The target was a ketosteroid isomerase-like protein from Sphingomonas, possibly just one domain of it, and the binder was a 63-residue minibinder.

Target sequence: MNKLTNWTRGAAAGTMALLLMTAVPAQAADNPQVSAEIMALARAQWAAEIAGAPIAQQNASMAEDYTEFNGDFPTLLVGKAMAMRMGDVALNDKAMFSDMQNPRVQTYGDTAILTYNFAGLRRAADGKVAPSLAKSSRVYVKQNGKWMMVHANFATIDSGH

The site combined a helical stretch of the target (M39 to A51), strands carrying M96, F97, Q101, A119, L121, R123 and V129 to L133, and loops around N102 and I157 to H161. Nothing here was made or assayed, so every structure and outcome is a prediction.

Starting binder: MEKRSFGDFEDFEESPDDEAYRKVLREVFGEEVRRAAKELLENKPNDPVLRRIVRTLDRILDE

The predicted pose of the binder on its target:
């Protein structure tokens, strides 16, 4: 019985080069599905905050290596545990309302950057209500199929109230 | 169709999380949050941020 040796190394270099040279789309534009998803994560966090949910639930979308700049602390907060601890002990007023104005989500593969003008209302311990304003940036990375917040800058601004 | 003013960019639409947020806001604060916002606006009627907050609260709470 004759053995047929059918060893072929096709000349696939040209074909492989063609497949590898597919046109790259234009640089990241707004992705409506990702934009809606990311903004919904921010709104879910605010809903949990308003409801008085446990700090862990308020931070469910926060990555373990999360970092944060904010108006209350002069240096970078490092790590989810630190961010949760600071959120748990810094309860000298209560959020009544939180909103994002002029929101924009820039998507770059598995990275998304949400920027917005934060506008909210907070009630102080003495019952006085004042606006709370910030220029906010949030950076999300898709990890295991979920968008996780890895960095935020909450640049508070003077409301004049 | 809601009109937009300069500097008031509205890119958001209601989503499942927006429904949940609205429900929680009503349950926790009800009309109190709208009243507080309108009182702030009375003291600064030309403040564009307060006007946007009041407009958003009116929409959310009135549907």
């Amino acid at each position: 019985m004759n053995k047929l040796t059918n060893w072929t190394r096709g000349a696939a270099a040209g074909t492989m080069a063609l497949l590898l040279m597919t046109a790259v789309p234009a640089q990241a534009a707004d992705n409506p599905q990702v934009s809606a998803e990311i903004m919904a994560l921010a709104r879910a966090q605010w809903a949990a905050e308003i409801a008085g949910a446990p700090i862990a639930q308020q931070n469910a979308s926060m990555a373990e290596d999360y970092t944060e700049f904010n108006g209350d602390f002069p240096t970078l907060l490092v790590g989810k545990a630190m961010a949760m601890r600071m959120g748990d002990v810094a309860l000298n007023d209560k959020a009544m309302f939180s909103d994002m104005q002029n929101p924009r989500v820039q998507t770059y593969g598995d990275t998304a950057i949400l920027t917005y003008n934060f506008a909210g209302l907070r009630r102080a311990a003495d019952g006085k209500v004042a606006p709370s304003l910030a220029k906010s940036s949030r950076v999300y990375v898709k990890q295991n199929g979920k968008w996780m917040m890895v960095h935020a800058n909450f640049a508070t601004i003077d409301s004049g109230h | 169709m809601e009109k937009r003013s300069f500097g008031d960019f509205e890119d958001f639409e209601e989503s499942p999380d927006d429904e949940a947020y609205r429900k929680v806001l009503r349950e926790v604060f009800g009309e109190e949050v709208r009243r507080a916002a309108k009182e702030l606006l009375e003291n600064k009627p030309n403040d564009p941020v307060l006007r946007r907050i009041v407009r958003t609260l009116d929409r959310i709470l009135d549907e």

Each variant was built on the current lead, initially this sequence, and compared with it. Substitutions always refer to the binder.

## Variant 1: positions 8, 18, 28 and 33

D8→Y, D18→Q, V28→Q and V33→H came together. Binder D8 had no regular partner, while loop residue D18 lay against target R43, V28 against I50 and V33 against M96. The set was predicted to be severely damaging, and no reliable complex emerged. Replacing two greasy valines with polar side chains was a plausible cause, though no single substitution could be blamed.

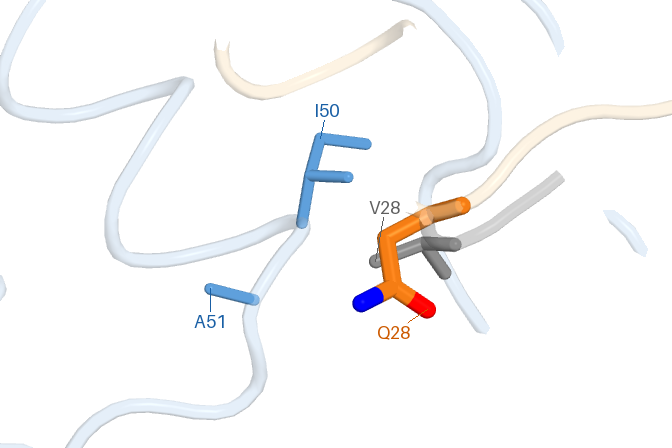
V28→Q overlaid on the earlier pose near target I50 and A51, with the old side chain gray, the new one orange and target residues blue. Throughout, dashed lines are the polar contacts of just the one model drawn; the description keeps to bonds found in a majority of the models.

## Variant 2: position 12

F12→D changed a loop residue with no consistent target contact. The calculation showed no real preference. The aspartate only grazed target M39 and R43, and the binder shifted, gaining a contact from L40 to target P131 but losing hydrogen bonds to G160 and Q101. The aromatic ring appeared dispensable.

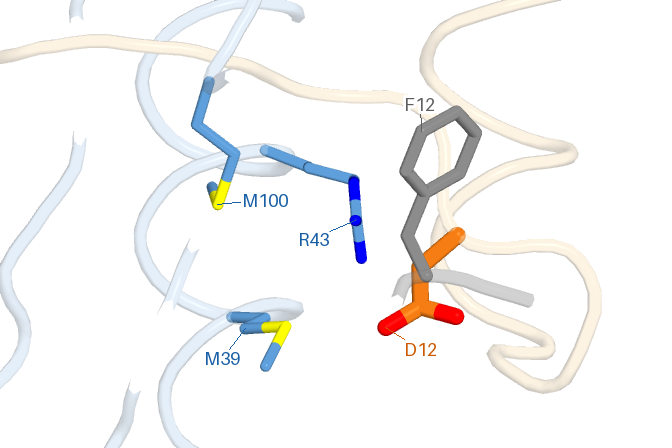
F12→D with target M39, R43 and M100.

## Variant 3: positions 32, 33, 44 and 56

This variant combined E32→D, V33→I, K44→S and T56→I. In helix 3, E32 formed a salt bridge with target R123 and, like V33, touched M96. K44 hydrogen-bonded to the target's G160 backbone, and T56 rested on F97.

It was predicted to bind more weakly. D32 kept the salt bridge but lost M96, while S44 lost the G160 bond and only skimmed H161. Both isoleucines met F97, but binder Y21 left it, and binder D47 gained a hydrogen bond to H161. The shorter side chains may have cost more than the isoleucines supplied.

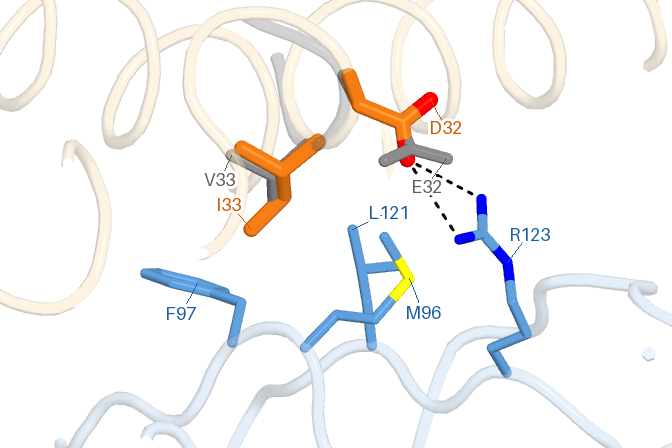
V33→I and E32→D with target M96, F97, L121 and R123.

## Variant 4: positions 12, 13, 49 and 52

Next came F12→M, E13→D, V49→A and R52→M. The first two positions had no regular partners. In helix 4, V49 touched target L133, and R52 lay along Q101 and hydrogen-bonded to it.

The combination was predicted to be tolerated, without displacing the current lead. M12 reached target Q101, N102 and N117, and D13 made a backbone-to-backbone hydrogen bond with N102. A49 and M52 kept their neighbours, minus the hydrogen bond, so gains and losses may have cancelled.

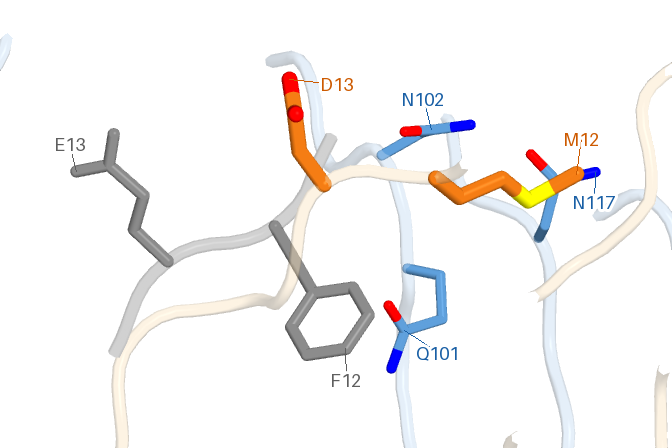
F12→M and E13→D near target Q101, N102 and N117, with the old binder overlaid on the new pose.

## Variant 5: position 57

L57→A trimmed a helix 4 leucine that sat against target F97. By the model, this binder was far less likely to bind, and it could not be placed with confidence. A lone methyl group probably left a gap beside the aromatic ring, and may also have loosened the binder's own core.

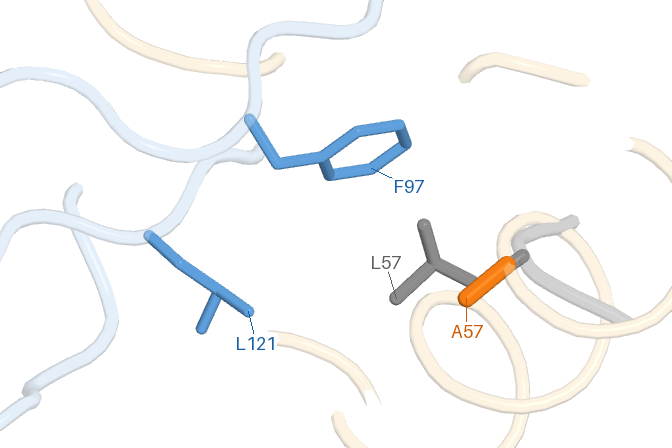
L57→A overlaid on the earlier pose, with target F97 and L121.

## Variant 6: position 11

D11→F replaced a helix 1 residue that had no lasting contact with the target. The result was computed to be neutral. F11 hydrogen-bonded to target N102 through its backbone, while binder R52 stopped leaning on Q101. The new ring found no steady partner, which may explain the small effect.

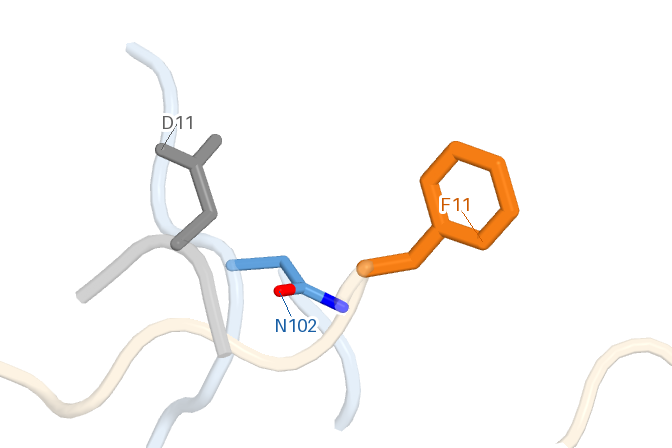
D11→F near target N102, with the old binder overlaid on the new pose.

## Variant 7: positions 18, 25, 28 and 49

D18→E, L25→Q, V28→T and V49→R altered residues touching target R43, F97, I50 and L133, respectively. The calculation strongly disfavored them and gave no dependable binding mode. Three of the substitutions put polar or charged groups against hydrocarbon, where shedding water is costly. That was the likely problem, although their separate effects remained unknown.

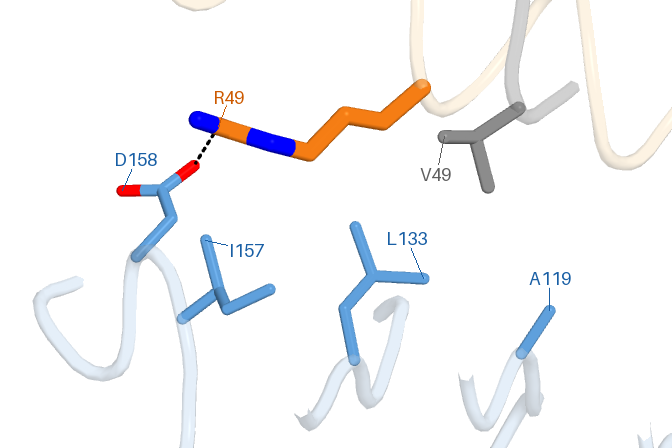
V49→R with target A119, L133, I157 and D158.

## Variant 8: position 25

L25→Y enlarged a helix 2 residue in contact with target F97. It was computed to be unfavorable. The tyrosine hydrogen-bonded to the target's S98 backbone but gave up F97. Binder Y21 lost W46, A47 and F97 and met R43 instead, while binder F9 picked up Q101 and A119. The bigger ring seemed to displace Y21, a loss the new contacts did not repay.

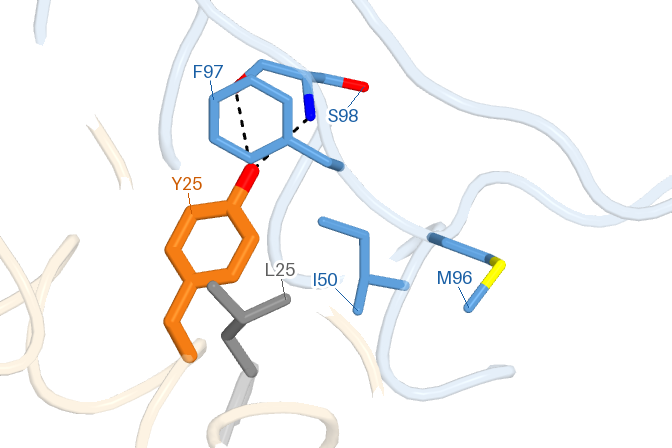
L25→Y with target I50, M96, F97 and S98.

## Variant 9: position 53

I53→E changed the helix 4 residue nestled among target F97, A119 and L121. This was predicted to be highly damaging, leaving no trustworthy complex. A carboxylate in that nonpolar patch would probably lose its water without finding a compensating charge.

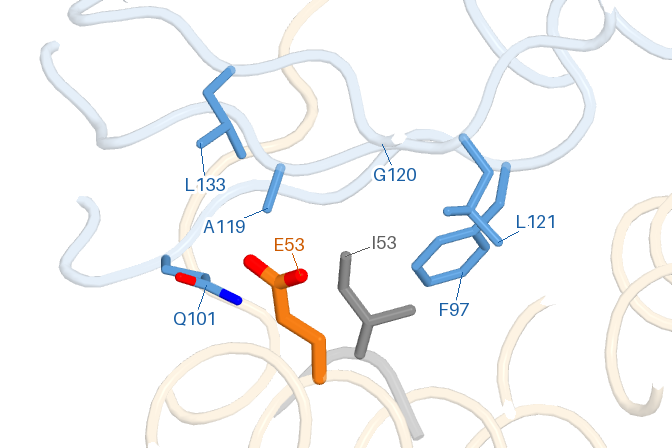
I53→E overlaid on the earlier pose, with target F97, A119, L121 and their neighbours.

## Variant 10: position 44

K44→R swapped the loop lysine that hydrogen-bonded to the target's G160 backbone. Predicted binding was essentially unchanged. Arginine preserved the bond and added contact with H161, suggesting that either long, basic side chain could serve here.

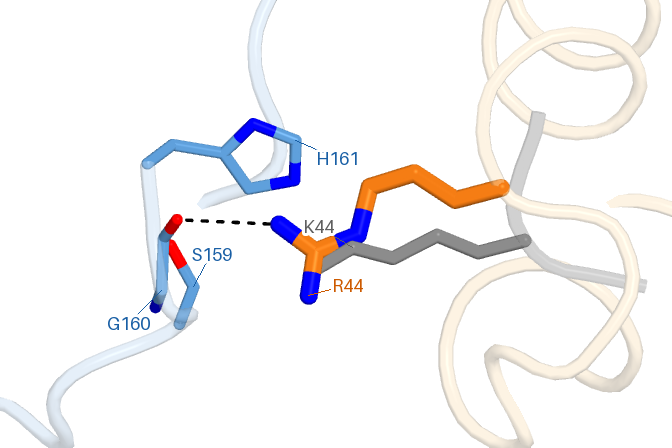
K44→R with target S159, G160 and H161.

## Variant 11: position 52

R52→N shortened the residue that lay along target Q101 and hydrogen-bonded to it. The model rated it about as likely to bind as the current lead. Asparagine scarcely reached Q101, and binder L50 lost target P131. As with methionine earlier, losing this hydrogen bond seemed to cost little, perhaps because water could replace it.

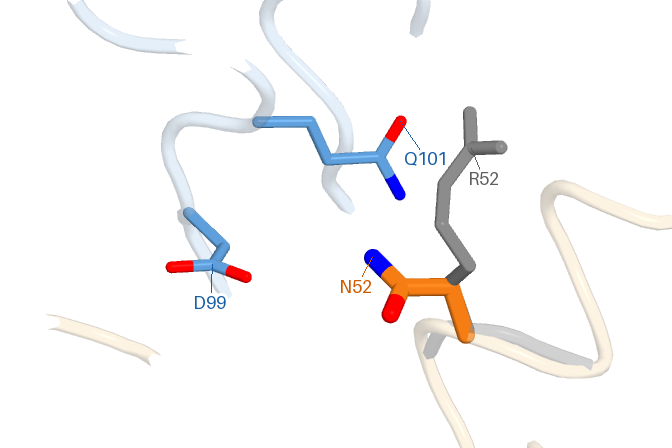
R52→N with target D99 and Q101.

## Variant 12: positions 11, 12, 32 and 40

D11→L and F12→L, at positions without regular partners, accompanied E32→K and L40→H. E32 had touched target M96 and paired with R123, while L40 had brushed L121, V129, A130, P131 and H161.

Much weaker binding was predicted, with no convincing placement. Positions 11 and 12 had already accepted changes, so suspicion fell on a lysine repelling R123 or a polar histidine beside a largely nonpolar strand. Neither was tested alone.

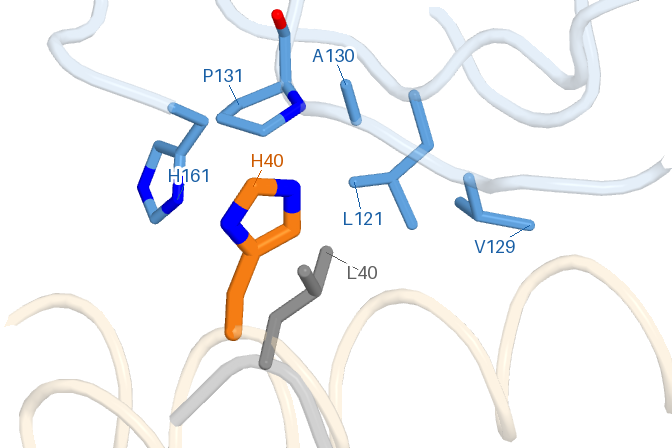
L40→H overlaid on the earlier pose, with target L121, V129, A130, P131 and H161.

## Variant 13: position 12

F12→A removed the ring from a loop residue that lacked a stable partner. It was predicted to be tolerated, with no gain. Alanine made no lasting contact either; binder F9 gained target Q101, and K44 lost its bond to G160. As with aspartate, little seemed to depend on this side chain.

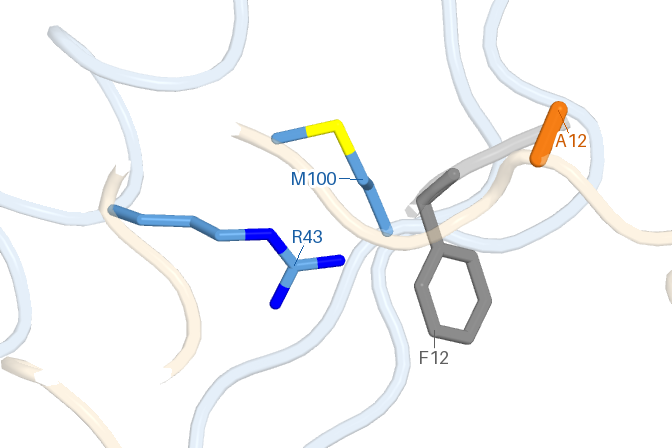
F12→A with target R43 and M100.

## Variant 14: position 21

Y21→L replaced the helix 2 tyrosine that lay against target W46, A47 and F97 and hydrogen-bonded to the S98 backbone. The calculation disfavored it. Leucine made only glancing contact with I50 and S98. Binder L25 took over I50 from V28, and F9 gained Q101. Leucine apparently lacked both the reach of the ring and the hydroxyl needed to span this surface.

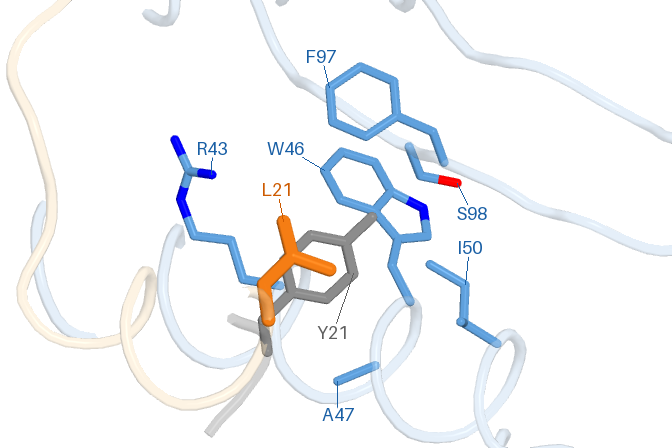
Y21→L with target R43, W46, A47, I50, F97 and S98.

## Variant 15: positions 25, 29, 50 and 57

L25→K, F29→I, L50→F and L57→F were made together. Binder L25 and L57 touched target F97, F29 covered I50, A95 and M96, and L50 met P131. The set was computed to be very unfavorable, and the binding mode was left unresolved. A charge next to F97 could have been responsible, as could reshaping three hydrophobic side chains at once.

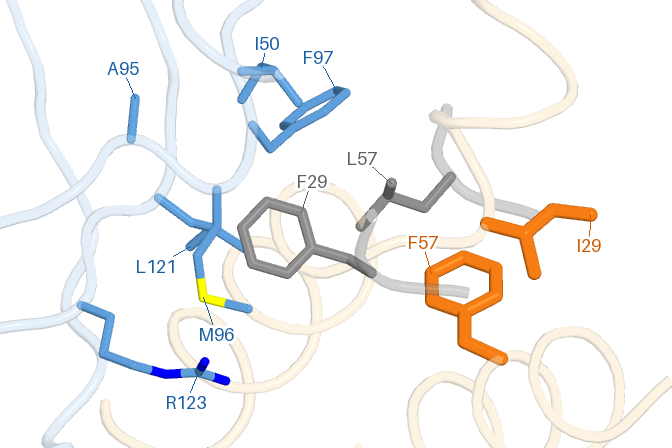
F29→I and L57→F overlaid on the earlier pose, with target I50, A95, M96, F97, L121 and R123.

## Variant 16: position 57

L57→I moved the branch point of a side chain resting on target F97. The variant was predicted to bind more tightly and became the current lead. Isoleucine kept F97, while binder Y21 lost that contact and R52 lost its hydrogen bond to Q101. The contacts did not explain the gain. Taken with the alanine result, it suggested that this position needed hydrophobic bulk and was sensitive to shape.

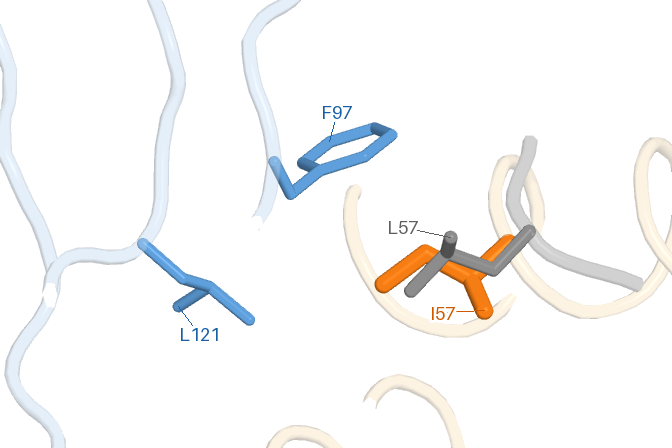
L57→I with target F97 and L121.

## Variant 17: position 53

On the lead now carrying I57, I53→A cut back the residue touching target F97, A119 and L121. By the model, it was less likely to bind. Alanine only brushed F97 and Q101, and the binder moved on the target. Together with the harsher glutamate result, this implied that emptying the patch was costly and putting a charge there more so.

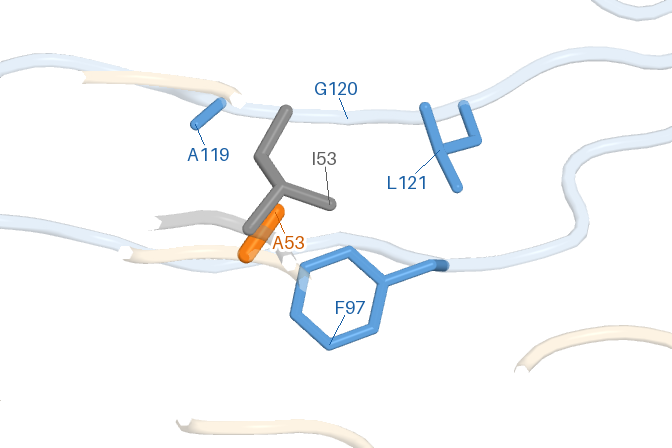
I53→A with target F97, A119, G120 and L121.

## Variant 18: positions 6, 11, 22 and 29

F6→W, D11→N and R22→K changed residues without regular target contacts. They came with F29→Y, whose phenylalanine touched target I50, K94 and M96 in the current lead.

The set was predicted to be advantageous and was carried forward. W6 reached target L133 and I157, and Y29 kept I50 and M96 while hydrogen-bonding to the A95 backbone. N11 and K22 still had no steady partners. Binder F9 gained N117, and E32 lost M96. The larger ring and the added hydroxyl were plausible contributors, but neither was isolated.

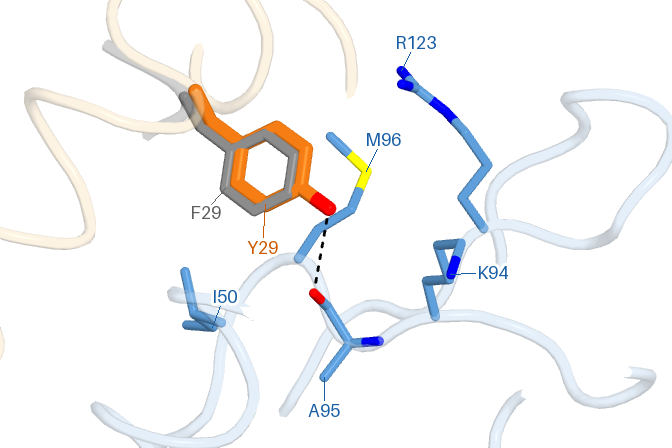
F29→Y with target I50, K94, A95, M96 and R123.

## The resulting design

The best design overall carried F6→W, D11→N, R22→K, F29→Y and L57→I. It was predicted to bind far more tightly than the starting binder, with a confidently modelled interface.

Final binder: MEKRSWGDFENFEESPDDEAYKKVLREVYGEEVRRAAKELLENKPNDPVLRRIVRTIDRILDE

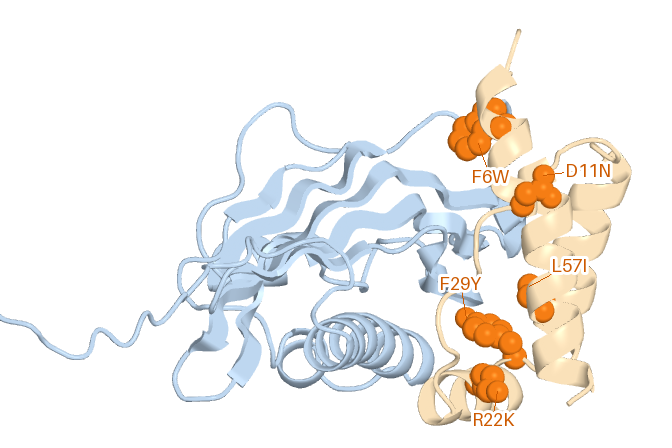
The final complex, with the target pale blue, the binder pale orange and side chains that differ from the start as orange spheres.

## What this target wants

The predictions favored a close hydrophobic fit around target F97. On the binder, that meant isoleucine at 53, also reaching A119 and L121, isoleucine ahead of leucine at 57, and leucine rather than tyrosine at 25. Tyrosine was preferred to leucine at 21, where it covered target W46, A47 and I50 and bonded to the S98 backbone.

Evidence from combined substitutions was less certain. It favored binder W6 against target L133 and I157, Y29 beside I50 and M96, nonpolar residues at 28, 33 and 40, and an acid at 32 facing R123. Binder positions 11, 12, 44 and 52 accepted single substitutions with little predicted effect.

The calculations argued against charge at 53, alanine at 53 or 57 and, more tentatively, polar groups elsewhere on the hydrophobic face. An added hydrogen bond did not appear to be worth disturbing that packing.